Side-chain edits to a minibinder against a phage tail assembly protein

The starting design is an 81-residue minibinder that lays two helices against the strands and loops of a phage tail assembly protein from Fusobacteriaceae. All structures and outcomes described here are in silico predictions, and none has been measured.

Target sequence: MEFKEKNPEGQQKEQKIEINKKKKDYVTVIGGVTTINLKHPIKFNDVDIFEVKMDFNSLNGAKLCEAEVVSQGRYYSPSSEIKFGQAYQAAVGAAAADLPYEAILELKHSDFDILVEVVKGFLLA

Starting binder sequence: SRVSKRTAFTLLRYIREALKTLKPKTRRTRRLARELKRMEKRLKKAVRRMVRAGKSSKRDTRIYRKARRAFLRFIKAVKAQ

This is the structural model for those sequences.
Amino acid sequence: MEFKEKNPEGQQKEQKIEINKKKKDYVTVIGGVTTINLKHPIKFNDVDIFEVKMDFNSLNGAKLCEAEVVSQGRYYSPSSEIKFGQAYQAAVGAAAADLPYEAILELKHSDFDILVEVVKGFLLA
Amino acid sequence: SRVSKRTAFTLLRYIREALKTLKPKTRRTRRLARELKRMEKRLKKAVRRMVRAGKSSKRDTRIYRKARRAFLRFIKAVKAQ
Repeated sequence: MEFKEKNPEGQQKEQKIEINKKKKDYVTVIGGVTTINLKHPIKFNDVDIFEVKMDFNSLNGAKLCEAEVVSQGRYYSPSSEIKFGQAYQAAVGAAAADLPYEAILELKHSDFDILVEVVKGFLLA
Repeated sequence: SRVSKRTAFTLLRYIREALKTLKPKTRRTRRLARELKRMEKRLKKAVRRMVRAGKSSKRDTRIYRKARRAFLRFIKAVKAQ
């Protein structure tokens, strides 16, 4: 998981390696799928969830609009800043993972923060 | 034609809530509740397989459809009792 730390150009990339280490311990990207290995697995409807696999290439405008409807139905905001809100970002993450919004909302704070950060990066890139 | 993980998970949640909150009061509704409890167990196993595999199979989809049918029958019968 620390493949970037053995770069022949070492000194010029040490700062980047250190920053990426915090994400790499729990986040893996393979073939366009971002996997979050949960620090705190959850049990949702008596089913254990140990990881969240988000396929952002599976999303389209309809799914993004559905995520907005789902998040607004739970956490209404009249603001035009909906896409910067964690409620919407979590709903987009749930759609990309093909999991219920409610399951994503049960993530412990550290796992939830990682998830919304990954989704925010997707939405604002 | 295959059911999504989210859709199957959602039905499982609805079934579990219905069995917890709705009271069968007649011989018919008690029979339908027992059938729904059996289908809840099968659906739970199917959802576990979907989560582990990352997708649903044709078998899992058939189990989902049977569970949905049992759920709708139970809800309709409880509404009418």

On the binder's first helix, K5 and R6 hold the target's loop around D98, and F9 rests among the target's nonpolar F44, V47, I49, L99 and P100. Further along, L12, R13 and R16 lie against target N45. From the second helix, K44, V47 and R48 meet target D46 and V47. Each variant is built on the running best and compared with it, and edits always refer to binder positions.

The first variant is R48Q, on the second helix, where the arginine donates a hydrogen bond to the backbone of target D46 and leans on target V47. The calculation favors this edit, and it becomes the running best. Glutamine keeps the V47 contact but lies against target D48 and bonds to its backbone, while binder V51 comes to rest on target I49. The shorter, neutral amide probably fits the edge of this strand better.

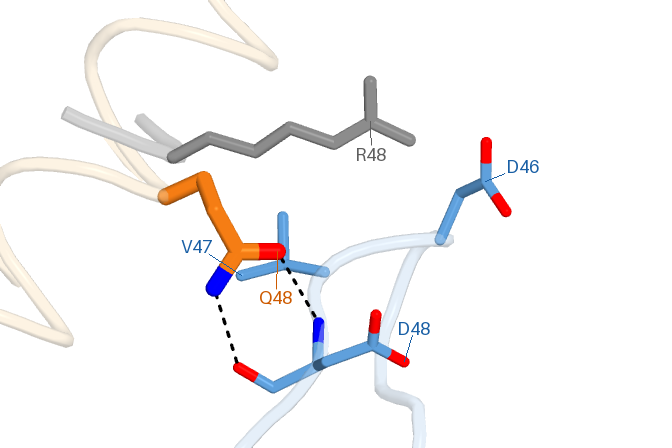
R48Q beside target D46, V47 and D48, with the old side chain in gray, the new one in orange and target residues in blue. In every panel, a dashed line is a polar contact in that particular model; some don't hold up in repeat predictions, and the text doesn't count them.

R16K changes a first-helix arginine that lies against target N45. Predicted binding is essentially unchanged, so R16 stays. The lysine turns to target D46 and forms a salt bridge, but exchanging one surface contact for another seems to bring no net gain.

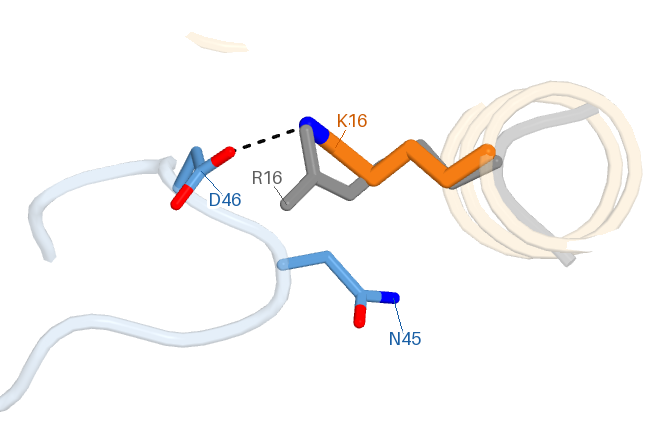
R16K with target N45 and D46.

R13K, K44E and A53V are tried together. R13 touches target N45, K44 forms a salt bridge with target D46, and A53 only grazes target K53. The combination is expected to hurt severely and is dropped. The model cannot place this binder reliably, so its contacts are unknown. Repulsion between the new glutamate and D46 is a plausible cause, though that edit is not isolated.

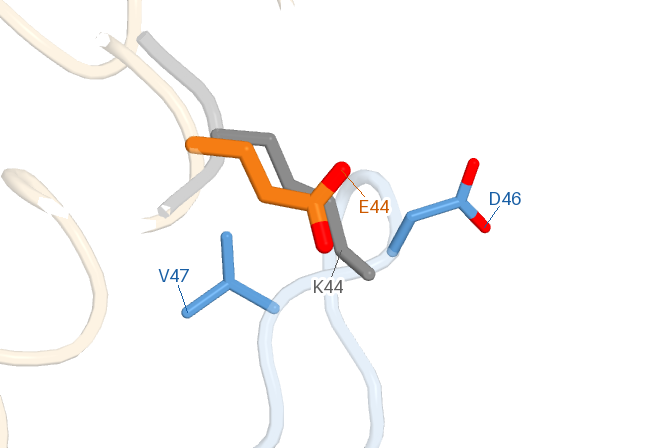
K44E with target D46 and V47.

In the running best, binder R6 hydrogen-bonds to the backbone of target A94, D98 and L99, and it also rests against the latter two. Replacing it, as R6K, makes little difference to the calculation, and arginine is retained. Lysine gives up the bonds to A94 and L99, forms a salt bridge with target E66 and preserves the main-chain bonds to D98. Either long, positive side chain appears able to find partners here.

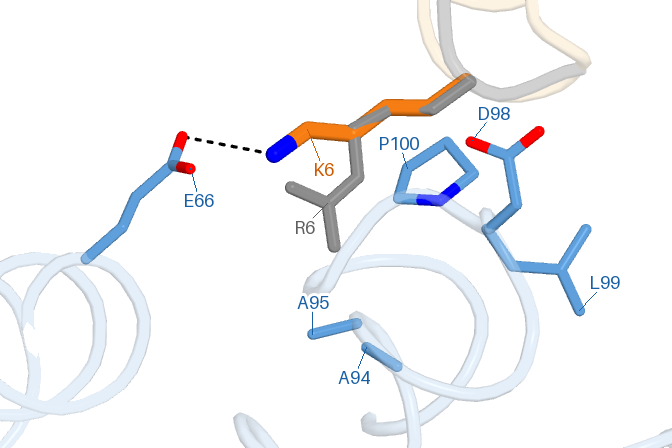
R6K among target E66, A94, A95, D98, L99 and P100.

Another variant combines F9V, K44Y and Q48Y. These replace the ring in the target's nonpolar patch, the lysine paired with target D46 and the glutamine bonded to target D48. It is strongly disfavored by the calculation and set aside. No dependable binding arrangement emerges, perhaps because so much of the interface changes at once, and the blame cannot be divided among the edits.

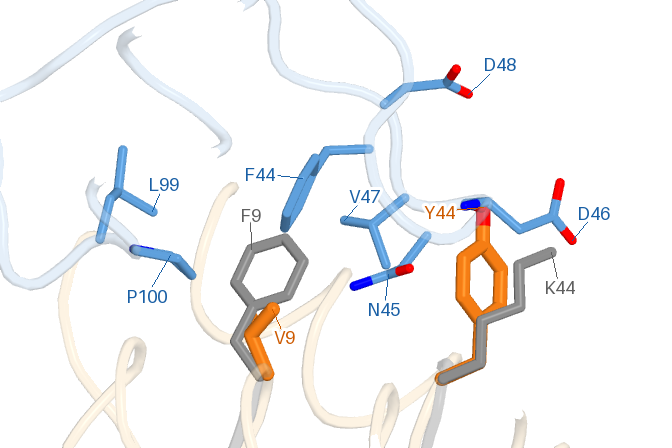
F9V and K44Y, laid onto the earlier design's pose, with target F44 to D48, L99 and P100.

K5I alters a first-helix lysine that bonds to the backbone of target A97 and lies along D98, to which its main chain also bonds. This edit is expected to help and joins Q48 in the running best. Isoleucine loses the A97 bond and keeps the D98 contacts. With no new contact to explain the gain, one possibility is that a compact, branched side chain sits more steadily against the loop than a flexible one.

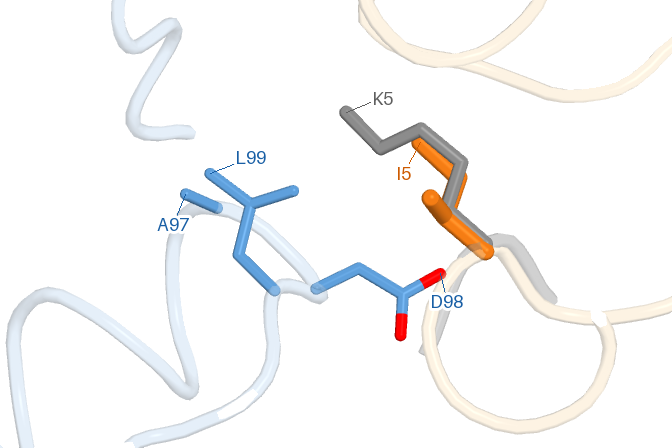
K5I beside target A97, D98 and L99.

I5R then replaces that isoleucine, which rests on target D98, with a positive residue. The calculation disfavors it, and I5 remains. Arginine restores the A97 bond and adds a salt bridge with D98, but neighboring binder R6 loses its close contact with target L99. The extra polar bonds may be too exposed to water to repay that disturbance.

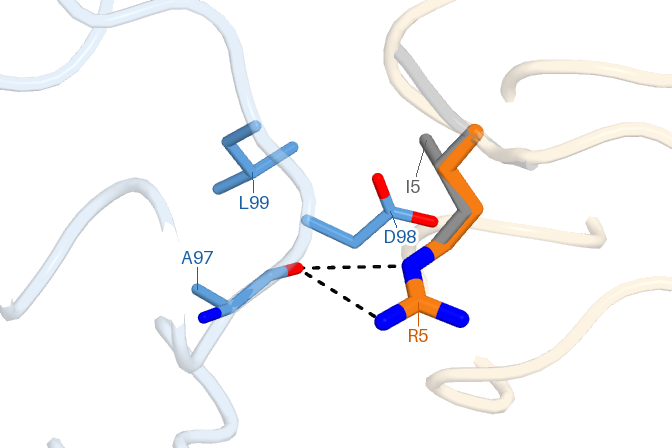
I5R beside target A97, D98 and L99.

I5V, K44P and A53L come as a set, changing the residue against target D98, the partner of target D46 and the alanine that brushes target K53. A large loss of binding is predicted, and none is kept. Valine retains the D98 contacts and leucine still only brushes K53, whereas proline loses D46 and scarcely reaches target V47. Proline also tends to disrupt helices, making it the likeliest culprit, although the set cannot prove this.

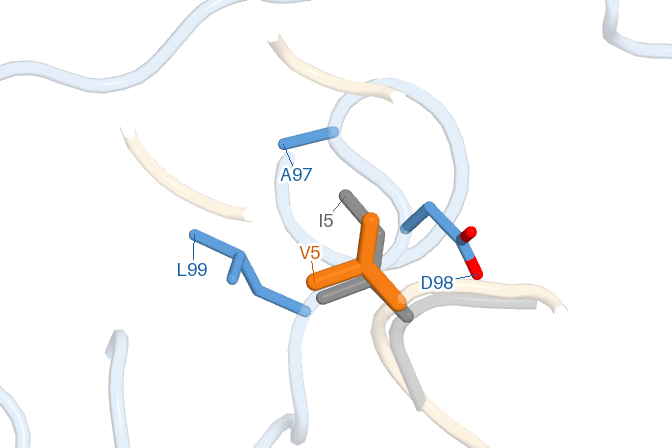
I5V beside target A97, D98 and L99.

K44Y is now tested alone, removing the lysine that lies against target D46 and pairs with its charge. It is expected to hurt greatly, so the lysine stays. Tyrosine contacts target D46 and V47 and bonds to the D46 backbone, and binder R16 gains a bond to the backbone of target N45. However, the salt bridge disappears and binder Q48 loses its hold on target D48. The bulky ring seems to shift the second helix away from that strand contact.

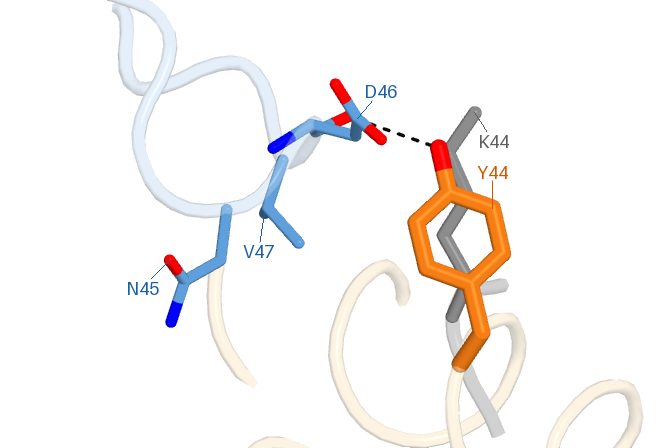
K44Y with target N45, D46 and V47.

V47F enlarges the binder valine that sits against the target's own V47. The calculation weighs heavily against the change, and it is discarded. The ring reaches instead to target F44, N45 and P100, and binder R16 gains a bond to N45. Meanwhile binder F9 loses target V47, and Q48 loses its bond to target D48. The new ring probably crowds a patch that F9 already occupies.

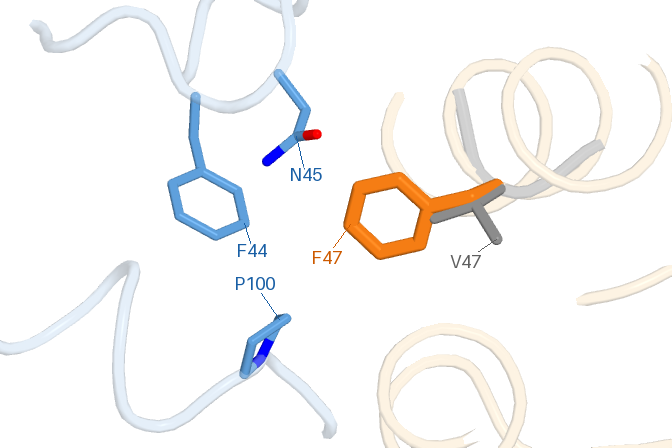
V47F, with the old binder laid onto the new pose, near target F44, N45 and P100.

With K44F, the lysine paired with target D46 gives way to a ring without a hydroxyl. This is disfavored, though less severely than tyrosine, and is not carried forward. Phenylalanine lies against target D46 and V47, and binder R16 again bonds to the N45 backbone. The salt bridge and the contacts between binder Q48 and target D48 are again lost, which suggests that the ring itself is a poor fit.

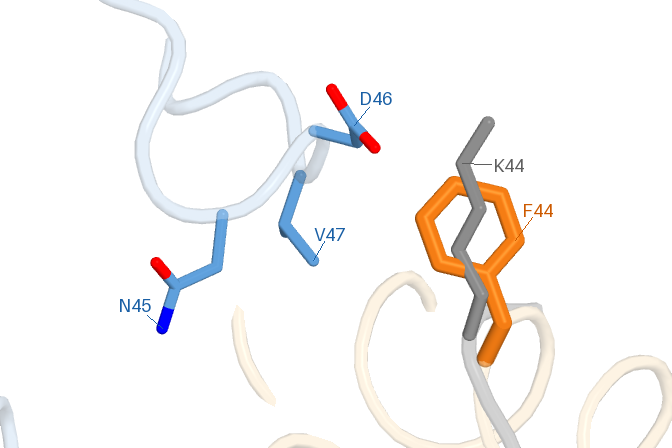
K44F with target N45, D46 and V47.

I5L swaps the isoleucine against target D98 for its isomer. The swap is expected to hurt, leaving I5 in place. Leucine keeps the D98 contacts and reaches target L99, but binder R6 loses its close contact with L99 and a main-chain bond to D98. As with arginine at position 5, the side chain appears to interfere with its neighbor, so shape may matter more here than hydrophobicity.

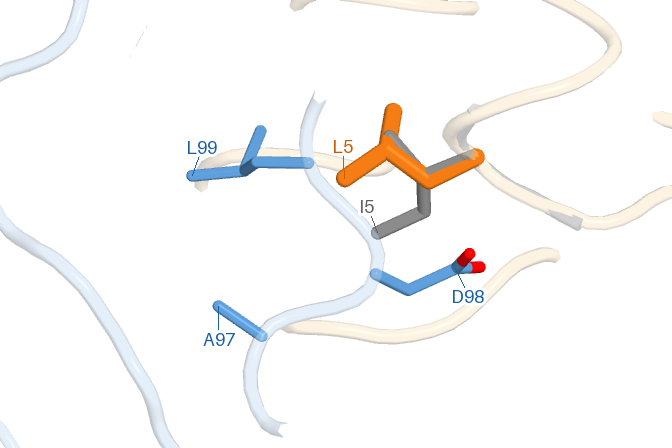
I5L beside target A97, D98 and L99.

L12N, R13K and K44R are introduced together. In the running best, L12 only skims target N45 and V47, R13 skims N45, and K44 pairs with target D46. The calculation favors the set, and all three edits are carried forward. N12 hydrogen-bonds to N45, K13 settles against it, and R44 maintains the salt bridge. Binder R16 also bonds to N45, and F9 regains contact with target I49. Surrounding the N45 amide with polar partners may explain the gain, but no single edit can be credited.

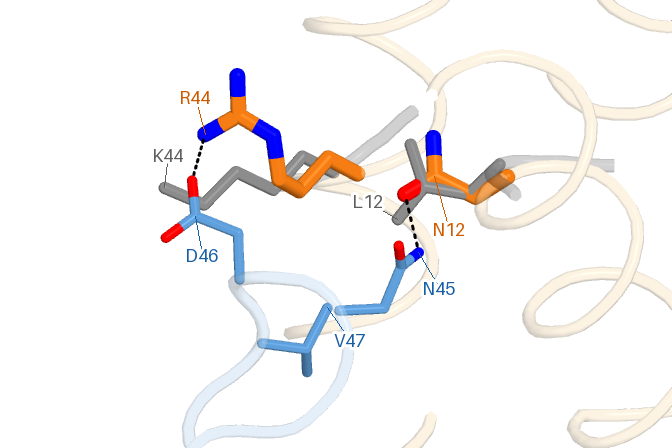
K44R and L12N with target N45, D46 and V47.

F9I, K13T and R16K all fall on the first helix. F9 spans the target's nonpolar patch, K13 rests on target N45, and R16 bonds to N45 and pairs with D46. Together the edits are expected to hurt badly, and they are dropped. T13 and K16 both bond to N45, and K16 still pairs with D46, but of the patch, I9 reaches only target F44 and P100. Binder V51 gains target V47 as Q48 loses it, and the N12 bond and R44 salt bridge vanish. An underfilled patch is a likely cause.

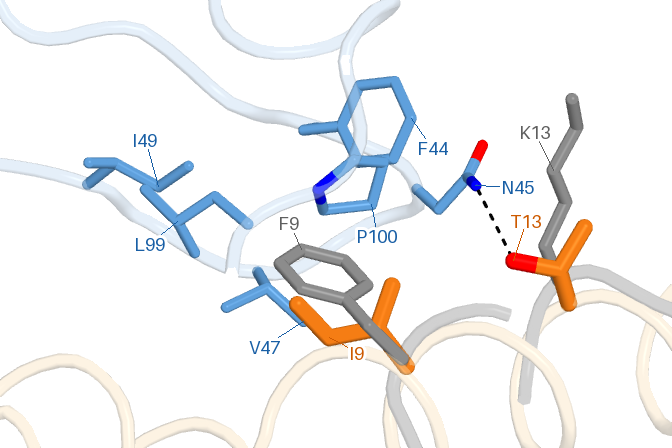
F9I and K13T with target F44, N45, V47, I49, L99 and P100.

R16K returns on its own, now replacing an arginine that engages both target N45 and D46. The calculation is again indifferent, and R16 is kept. Lysine makes both interactions, although binder F9 slips from target I49 and R44 loses its salt bridge. Those contacts therefore seem dispensable in this setting, and R16K alone is unlikely to explain the preceding loss.

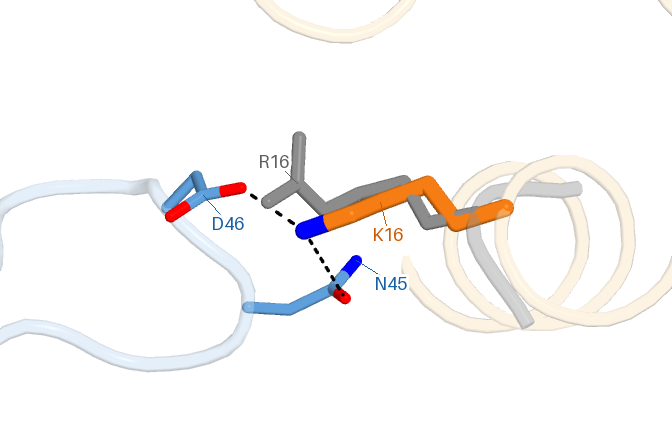
R16K with target N45 and D46.

K45R changes a second-helix lysine with no lasting contact to the target. It is expected neither to help nor to hurt, and is not adopted. Arginine finds no steady partner either, as might be expected when like charges are exchanged outside the interface.

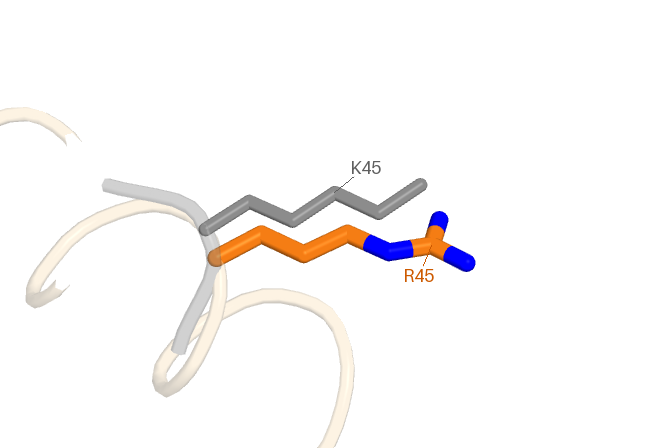
K45R, with no target residue close enough to be drawn.

F9Y adds a hydroxyl to the ring that contacts target F44, N45, V47, I49, L99 and P100. The calculation strongly disfavors it, so phenylalanine remains. Tyrosine keeps all these neighbors and even bonds to the backbone of target F44, so the contacts do not explain the loss. Burying a polar group in a largely nonpolar site may cost more than the bond returns.

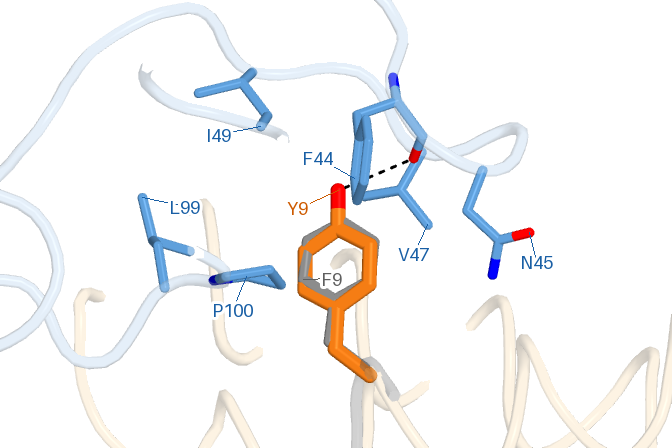
F9Y among target F44, N45, V47, I49, L99 and P100.

S4N edits the loop just before the first helix, where serine makes only glancing contact with target D98. It is expected to hurt and is not kept. Asparagine is just as peripheral, but binder R6 shifts onto target P100 and loses its bonds to the backbone of A94 and L99. Since R6K loses those bonds without penalty, they are an incomplete explanation. Serine often caps the start of a helix, and that local geometry may be disturbed.

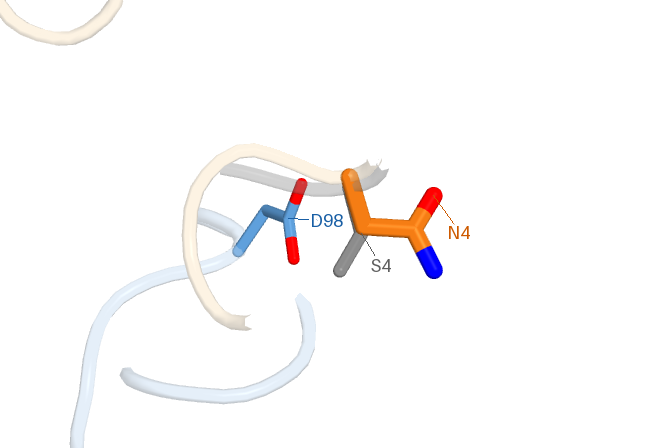
S4N near target D98.

The best design overall carries K5I, L12N, R13K, K44R and R48Q. Its modelled interface is confident, and it is predicted to bind far better than the starting design.

Final binder sequence: SRVSIRTAFTLNKYIREALKTLKPKTRRTRRLARELKRMEKRLRKAVQRMVRAGKSSKRDTRIYRKARRAFLRFIKAVKAQ

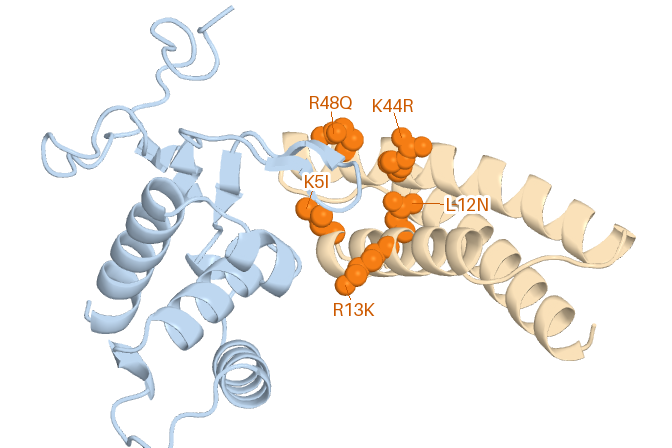
The whole final complex, with the target in pale blue, the binder in pale orange and the side chains that differ from the start as orange spheres.

For this target, the predictions favor a nonpolar center bordered by polar contacts. Binder position 9 fills the patch formed by target F44, V47, I49, L99 and P100, and phenylalanine suits it best among the residues tried. A small valine at binder position 47 leaves room for that ring, while V51 covers target I49. At the target's D98 loop, the calculation prefers isoleucine at position 5, accepts arginine or lysine at 6, and favors serine over asparagine at 4.

Around target N45 and D46, the predictions favor polar and positive side chains: binder N12, K13 and R44 as a group, with arginine or lysine at 16. Glutamine at binder position 48 is preferred to arginine and bonds to the backbone of target D48. The edits to avoid are rings at binder positions 44 and 47, tyrosine at 9, and leucine or arginine at 5. Smaller residues at 9 and glutamate or proline at 44 are also suspect, though they appear only in combinations. An added hydrogen bond or salt bridge is no guarantee of better predicted binding, especially when it displaces a neighbor's contacts.